Client: The target is the zinc chelation protein SecC from Halomonadaceae: MKVPDISKPYVRRFCESVVPRARPERVKHQPLVDAEAAECFRVVEAHVAANGGEAVIGWAIWEWRKVMIEAEFHAVWRDPNGKLLDLTPQGFKPPRILFVPDPQRQYEGVQVNNIRRPLREDERITRYIDLWQQRFELLNEGDLANQHGLVGVSELRLGEIEDAMYQTRRSLALDFGPG

The starting design is a 65-residue minibinder: MKKILVVKSPSDGSSENTLTAYISKDGKTARIRGFSGNSPIEEKIVKLKKEPKTAKELVDLWEKA

Co-folded model of the target and the binder:
Amino acid sequence: MKVPDISKPYVRRFCESVVPRARPERVKHQPLVDAEAAECFRVVEAHVAANGGEAVIGWAIWEWRKVMIEAEFHAVWRDPNGKLLDLTPQGFKPPRILFVPDPQRQYEGVQVNNIRRPLREDERITRYIDLWQQRFELLNEGDLANQHGLVGVSELRLGEIEDAMYQTRRSLALDFGPG
Amino acid sequence: MKKILVVKSPSDGSSENTLTAYISKDGKTARIRGFSGNSPIEEKIVKLKKEPKTAKELVDLWEKA
């Protein structure tokens, strides 16, 4: 996955589909030295408590070139001078992320699935997106939606969904490169 | 496969950042998958001395593998 180029019309249209009248920003990626990866709401909340400023909730925008574009529910820090900074480590180190503030959203202690759109007509892409949705639904059924940490899952269908995801991603990567 | 264990991030609003461990029938191995929305799905096979009982134990197994 890569940071999309906001100058592209399809990127702007995607951002507007996620947030009405979206105002995408290129936010400096400046992870805290000891920050836990994938803990963006906790990281930002703790940083606000120690340093002031505020949490800004919205969507980090990612692209698998030629395959799909996606929005990940995310939080960044607005410092006391109004500058946005992305404090959470990523699997790679982009100098900036593409971020769309969503002032109508709050973090409510439950997970929100990524929003995904195909960039081309290919049944493997729509299948991959659907498998992510099925996985999300299994992991967030009923009481699971409020559970964190280590949870037991008795549904063997999760293994089948994840196997299909792995094979479908591999098939797409052979044609379009690693996502 | 005996059971499936999942680590869900306590403060990540995305379901994409998880570890899924598939524990073998004899409890001696695990196949662990790391999911991240912006990274390839990674998979590691680890030997177990005991079944992990906490999220930290599973994360430690993943990171050391």

Consultant: All structures and outcomes here are predicted rather than measured, so real binding may differ.

Client: The first round changes the binder's P to N at position 10, S to E at position 11 and P to Y at position 40. P10 contacts target E39, R42, Y107 and H148, S11 meets E39 and R42, and P40 grazes R169 and G179. What happens?

Consultant: Computed binding stays about level, so the starting design stands. E11 forms a salt bridge with target R42, and Y40 rests against Y166 and R169, but N10 keeps only E39. Gains and losses may cancel.

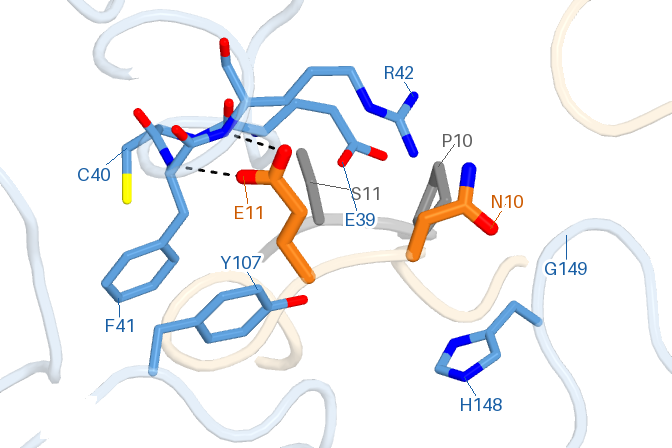
Binder S to E at position 11 and P to N at position 10 near target E39 and R42, with old side chains gray, new ones orange and target residues blue. In every panel, a dashed line is a polar contact in that particular model; the discussion ignores those that don't recur across predictions.

Client: What about T to D at position 20, R to H at position 33 and P to F at position 52? T20 hydrogen-bonds to target R135 and E162, R33 pairs with E162 and D163, and P52 brushes L150.

Consultant: It ranks worse. No reliable pose emerges, though an aspartate facing that acidic patch could plausibly be repelled.

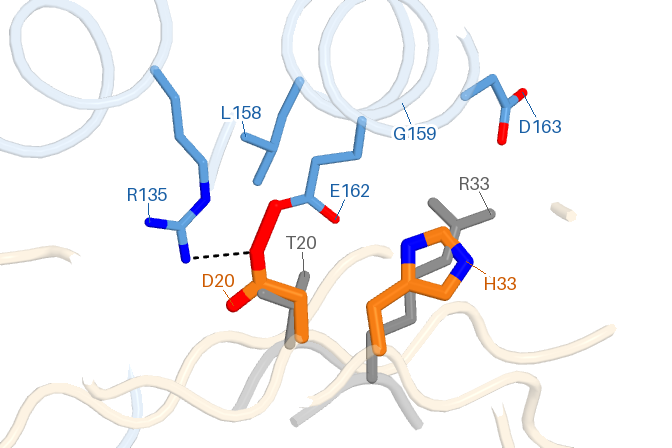
T to D at position 20 and R to H at position 33, near target R135, E162 and D163.

Client: And K to Q at position 8 with S to A at position 39? K8 hydrogen-bonds to target N140 and the backbone of L139, L144, Q147 and G149, while S39 hardly reaches the target.

Consultant: The ranking barely moves, and neither is kept. Q8 loses those bonds and A39 stays peripheral, but new contacts, including binder V7 against target L150, may compensate.

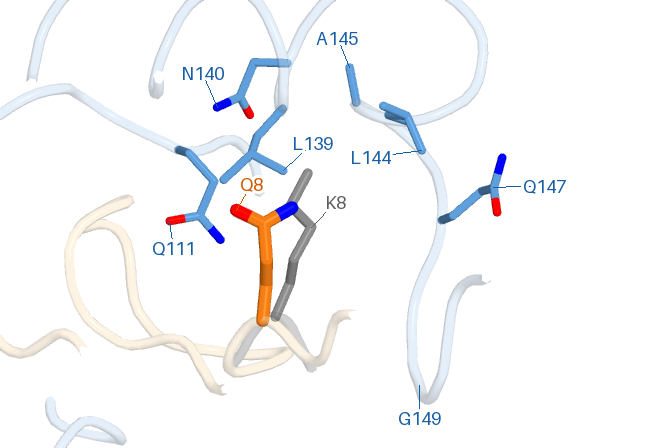
K to Q at position 8, near target L139, N140 and G149.

Client: What does P to S at position 40 do alone? This strand proline only skims target R169 and G179.

Consultant: The modelled interaction gets stronger, making this the best design so far. S40 itself touches little, but neighboring S39 now hydrogen-bonds to target E70 and R116, and binder G37 to N114. Removing proline's backbone constraint may let the strand settle differently.

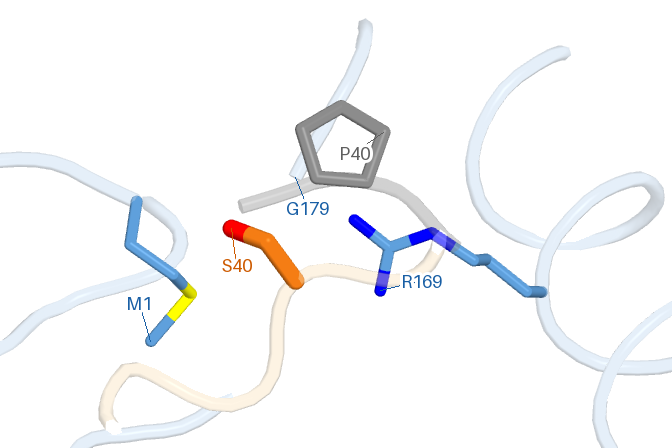
P to S at position 40, near target M1, R169 and G179.

Client: Next come K to E at position 8 and R to G at position 33. K8 bonds to the target backbone around L144, and R33 pairs with E162 and D163.

Consultant: Computed binding goes down sharply, with no dependable pose. Glutamate cannot donate hydrogen bonds to backbone carbonyls as lysine does, and glycine may loosen the strand. Either could contribute.

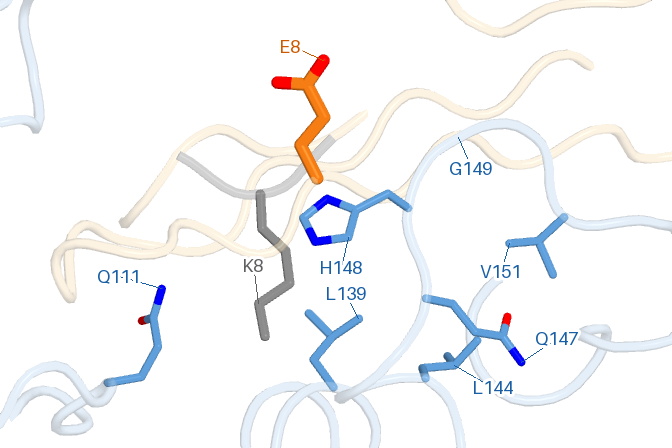
K to E at position 8, near target L139, L144 and Q147.

Client: How about G to V at position 13, S to Y at position 15 and T to R at position 20? G13 pairs backbones with target V112, S15 touches Q111 and F136, and T20 bonds to E162.

Consultant: This ranks worse. The pose shifts, and although R20 forms a salt bridge with target E162, V13 loses the backbone bond and Y15 finds no lasting partner. The loop may not accommodate the added bulk.

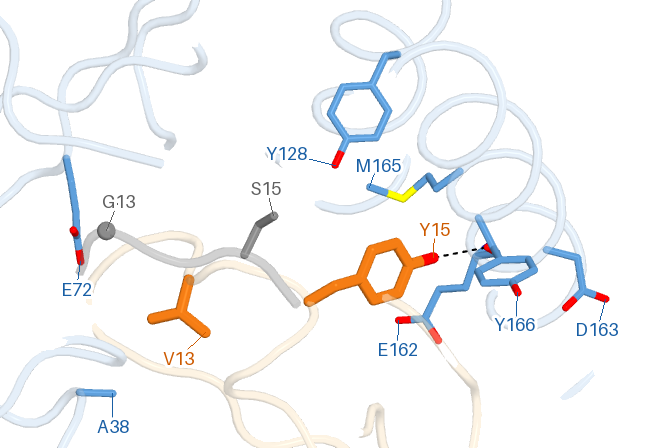
S to Y at position 15 and G to V at position 13, with target A38 and E72 and the old binder overlaid on the new pose.

Client: And K to D at position 2 with K to V at position 3? Both lysines just brush target E155.

Consultant: The modelled interaction is essentially unchanged, so neither carries forward. The replacements also only brush E155, suggesting these side chains matter little.

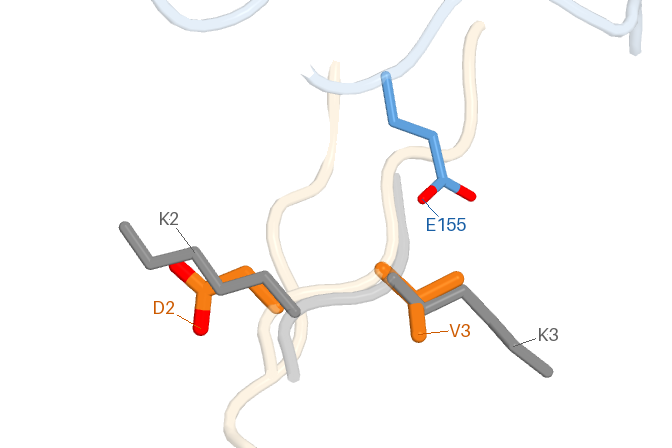
K to D at position 2 and K to V at position 3, beside target E155.

Client: What of V to S at position 6, G to Y at position 13 and S to Q at position 39? V6 lies against target V151, G13 bonds to V112, and S39 bonds to E70 and R116 beside W132.

Consultant: It ranks far worse, and the binder cannot be placed with confidence. Losing a hydrophobic strand contact or crowding either small residue's site could be responsible.

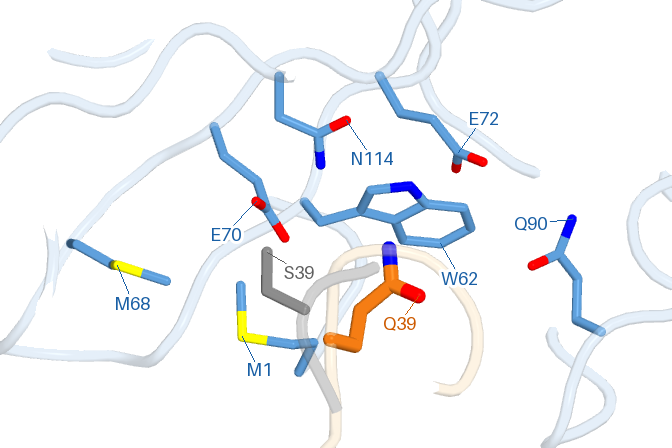
S to Q at position 39, overlaid on the earlier design's pose near target E70, E72 and N114.

Client: Suppose we take S to N at position 15 and T to V at position 20? S15 contacts target Q111 and F136, and T20 hydrogen-bonds to E162.

Consultant: Computed binding goes down. N15 now leans on target E72, V20 touches E162 without bonding, and binder F35 loses M165. Valine has threonine's shape without its hydroxyl, so that group may matter, though its effect isn't isolated.

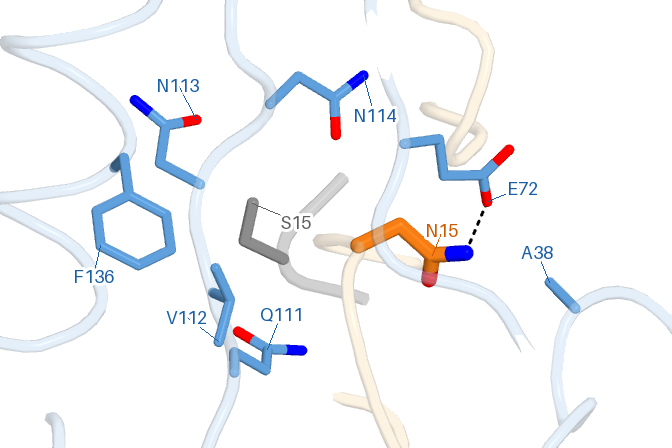
S to N at position 15, near target E72, Q111 and F136.

Client: And A to P at position 55? This helix alanine sits against target G149.

Consultant: It ranks about the same, and alanine stays. Proline adds contact with target L150, perhaps offset by binder S9 losing its bond to target E39.

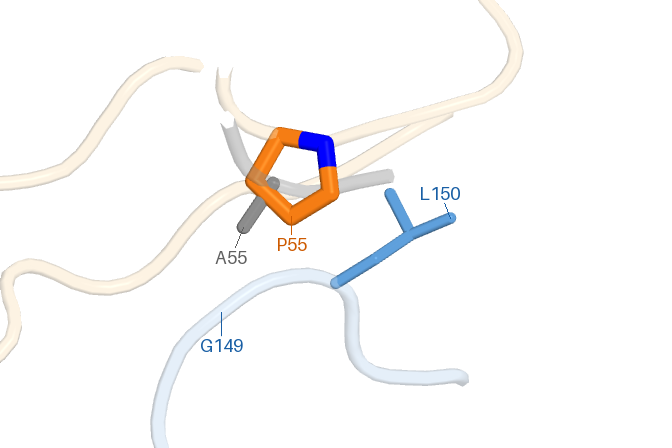
A to P at position 55, beside target G149 and L150.

Client: What about S to Q at position 9 and R to L at position 33? S9 bonds to target A38, E39 and H148, and R33 has salt bridges with E162 and D163.

Consultant: Computed binding goes up, and both join the best design so far. Q9 keeps only the backbone bond to target H148, L33 lies against Y166, and binder D12 gains bonds to the backbone of target F41 and R42. Hydrophobic packing, a reseated loop or both may outweigh the lost salt bridges.

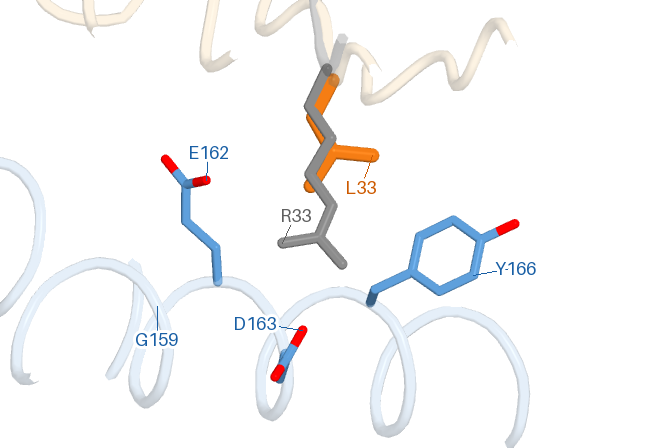
R to L at position 33, near target E162, D163 and Y166.

Client: Now S to E at position 11 and S to P at position 15? S11's backbone bonds to target H148, while S15 skims Q111 through N114.

Consultant: Computed binding holds steady, and neither is adopted. E11 retains the backbone bond, and P15 meets target E72 and F73, contacts that apparently add little.

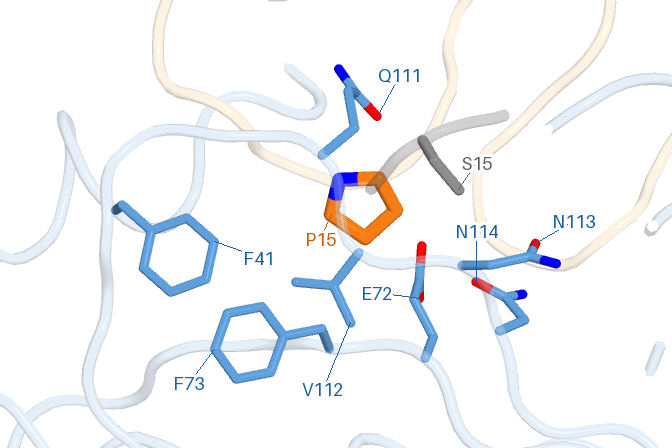
S to P at position 15, near target E72 and F73.

Client: How do E to L at position 16, G to K at position 37 and S to R at position 39 fare? E16 touches target W132, G37 bonds to N114, and S39 to E70, R116 and R169.

Consultant: The modelled interaction gets weaker. L16 reaches target F136 and L139, and K37 and R39 both pair with E72, but the bonds to E70 and R116 disappear. Arginine may be too long for serine's niche, though the other mutations could share the blame.

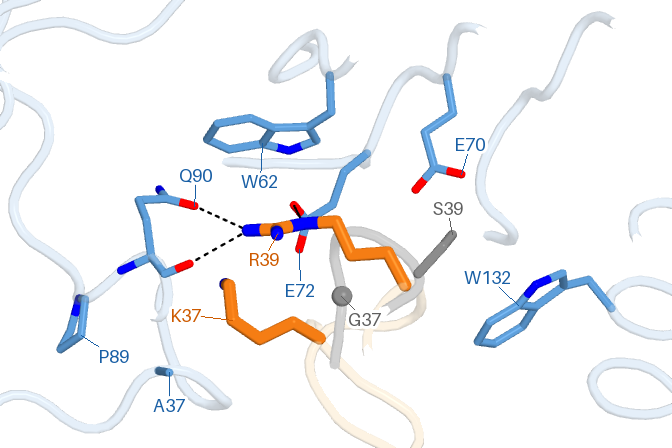
S to R at position 39 and G to K at position 37, near target W62, E72 and Q90.

Client: And I to K at position 4 with K to Y at position 53? I4 rests on target E155, and K53 grazes L150.

Consultant: That ranks worse. Neither replacement holds a contact, and binder V7 and K8 lose target L150 and Q147 respectively. Isoleucine favors strands and may help keep this one seated.

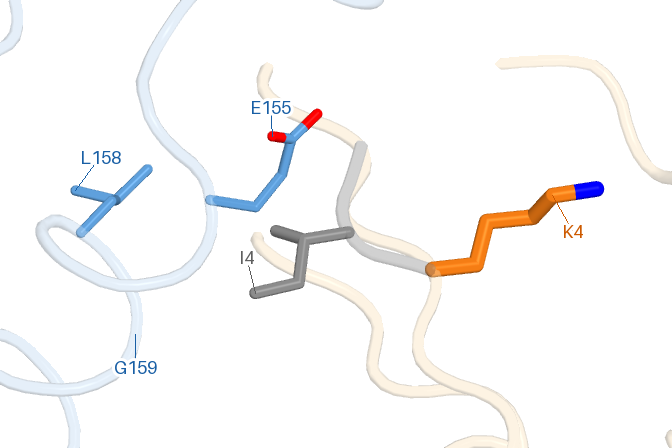
I to K at position 4, near target E155 and L158.

Client: What follows from K to R at position 3, G to P at position 37 and K to E at position 56? Neither lysine has a stable target contact, and G37's backbone bonds to target N114.

Consultant: The modelled interaction gets stronger, and all three enter the best design so far. P37 keeps that bond and nestles against target A38 and E72, while binder S39 gains a bond to N114. R3 only grazes the target and E56 stays clear, so proline filling space and stiffening the loop is the likeliest cause, though unproven.

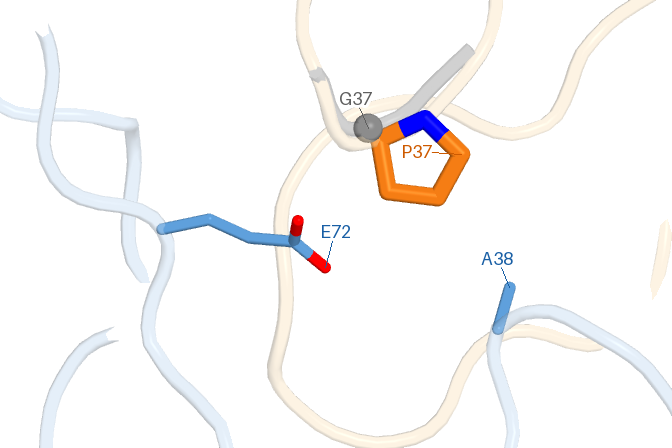
G to P at position 37, beside target A38 and E72.

Client: Consider K to F at position 8, S to P at position 15 and T to L at position 20. K8 bonds to target L139, N140, L144 and G149, S15 to N114, and T20 to E162.

Consultant: Computed binding goes down steeply. The pose shifts, those hydrogen bonds vanish, and binder V6 loses its backbone pairing with target V151. F8 now lies by target A38, E39 and L150. Since proline at 15 is tolerated in another combination, suspicion falls on the hydrophobic replacements at 8 and 20.

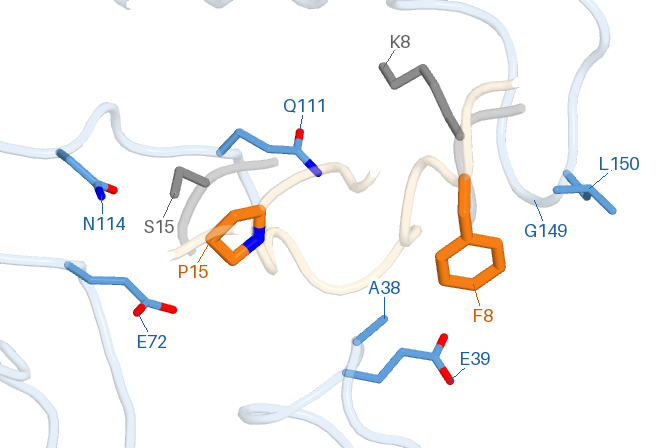
K to F at position 8 and S to P at position 15, near target A38, E39 and L150.

Client: What about S to Y at position 39 alone? S39 bonds to target E70, N114 and R116 and touches W132.

Consultant: The modelled interaction gets much weaker. Y39 keeps target N114 and W132 and adds E72, but loses E70 and R116. The ring probably carries its hydroxyl too far out to link them.

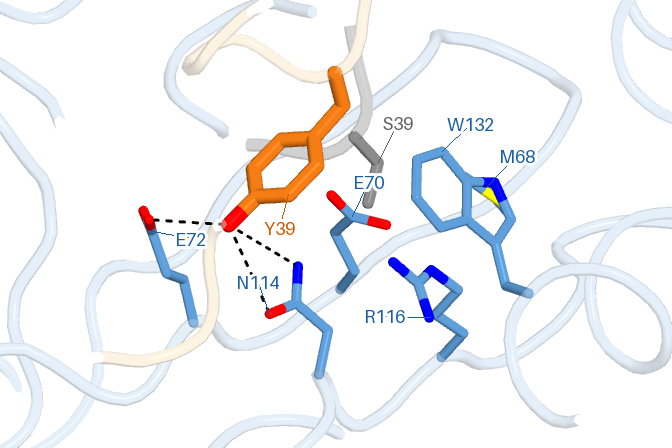
S to Y at position 39, among target E70, E72, N114, R116 and W132.

Client: And G to V at position 13 with E to S at position 43? G13 pairs backbones with target V112, and E43 hydrogen-bonds to Y166.

Consultant: It ranks worse. V13 moves against target A38 and E39, binder D12 loses its bonds to target C40 and F41, and S43 touches Y166 without bonding. Valine may distort a loop that relies on glycine's flexibility, though the lost Y166 bond could also count.

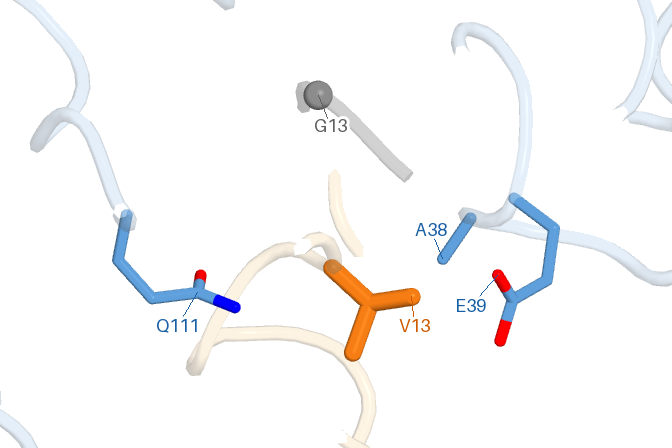
G to V at position 13 near target A38 and E39, with the old binder overlaid on the new pose.

Client: Which design is best overall?

Consultant: It combines K to R at position 3, S to Q at position 9, R to L at position 33, G to P at position 37, P to S at position 40 and K to E at position 56. It ranks far better than the start, with a confidently predicted interface: MKRILVVKQPSDGSSENTLTAYISKDGKTARILGFSPNSSIEEKIVKLKKEPKTAEELVDLWEKA

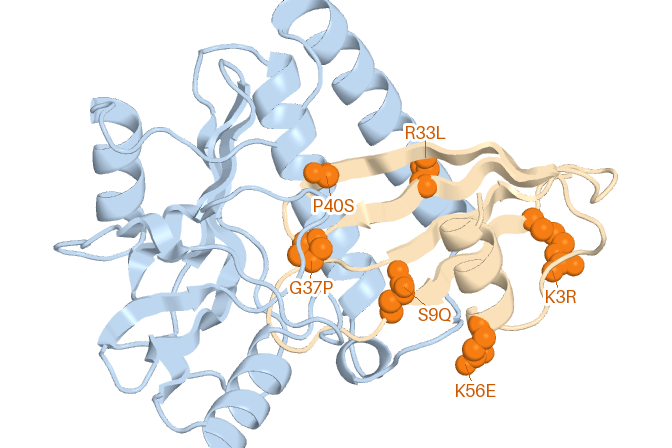
The final complex, with the target pale blue, the binder pale orange and mutated side chains as orange spheres.

Client: So what does this target want from a binder?

Consultant: The predictions favor a strand with hydrophobic I4, V6 and V7 running along target G149 to L158, and K8 donating hydrogen bonds around N140. They favor a loop where D12 and G13 engage the target backbone, T20's hydroxyl facing target E162, and hydrophobic L33 and F35 against target Y166 and W132. Proline appears to suit position 37, while serine beats it at 40. The clearest preference is for small, polar S39 linking target E70, N114 and R116.

They disfavor bulk at position 39. Less certainly, because those mutations come in combinations, they also disfavor replacing G13 or T20, lysine at 4, serine at 6, and glutamate or phenylalanine at 8, where glutamine is tolerated. New salt bridges are no guarantee of better computed binding.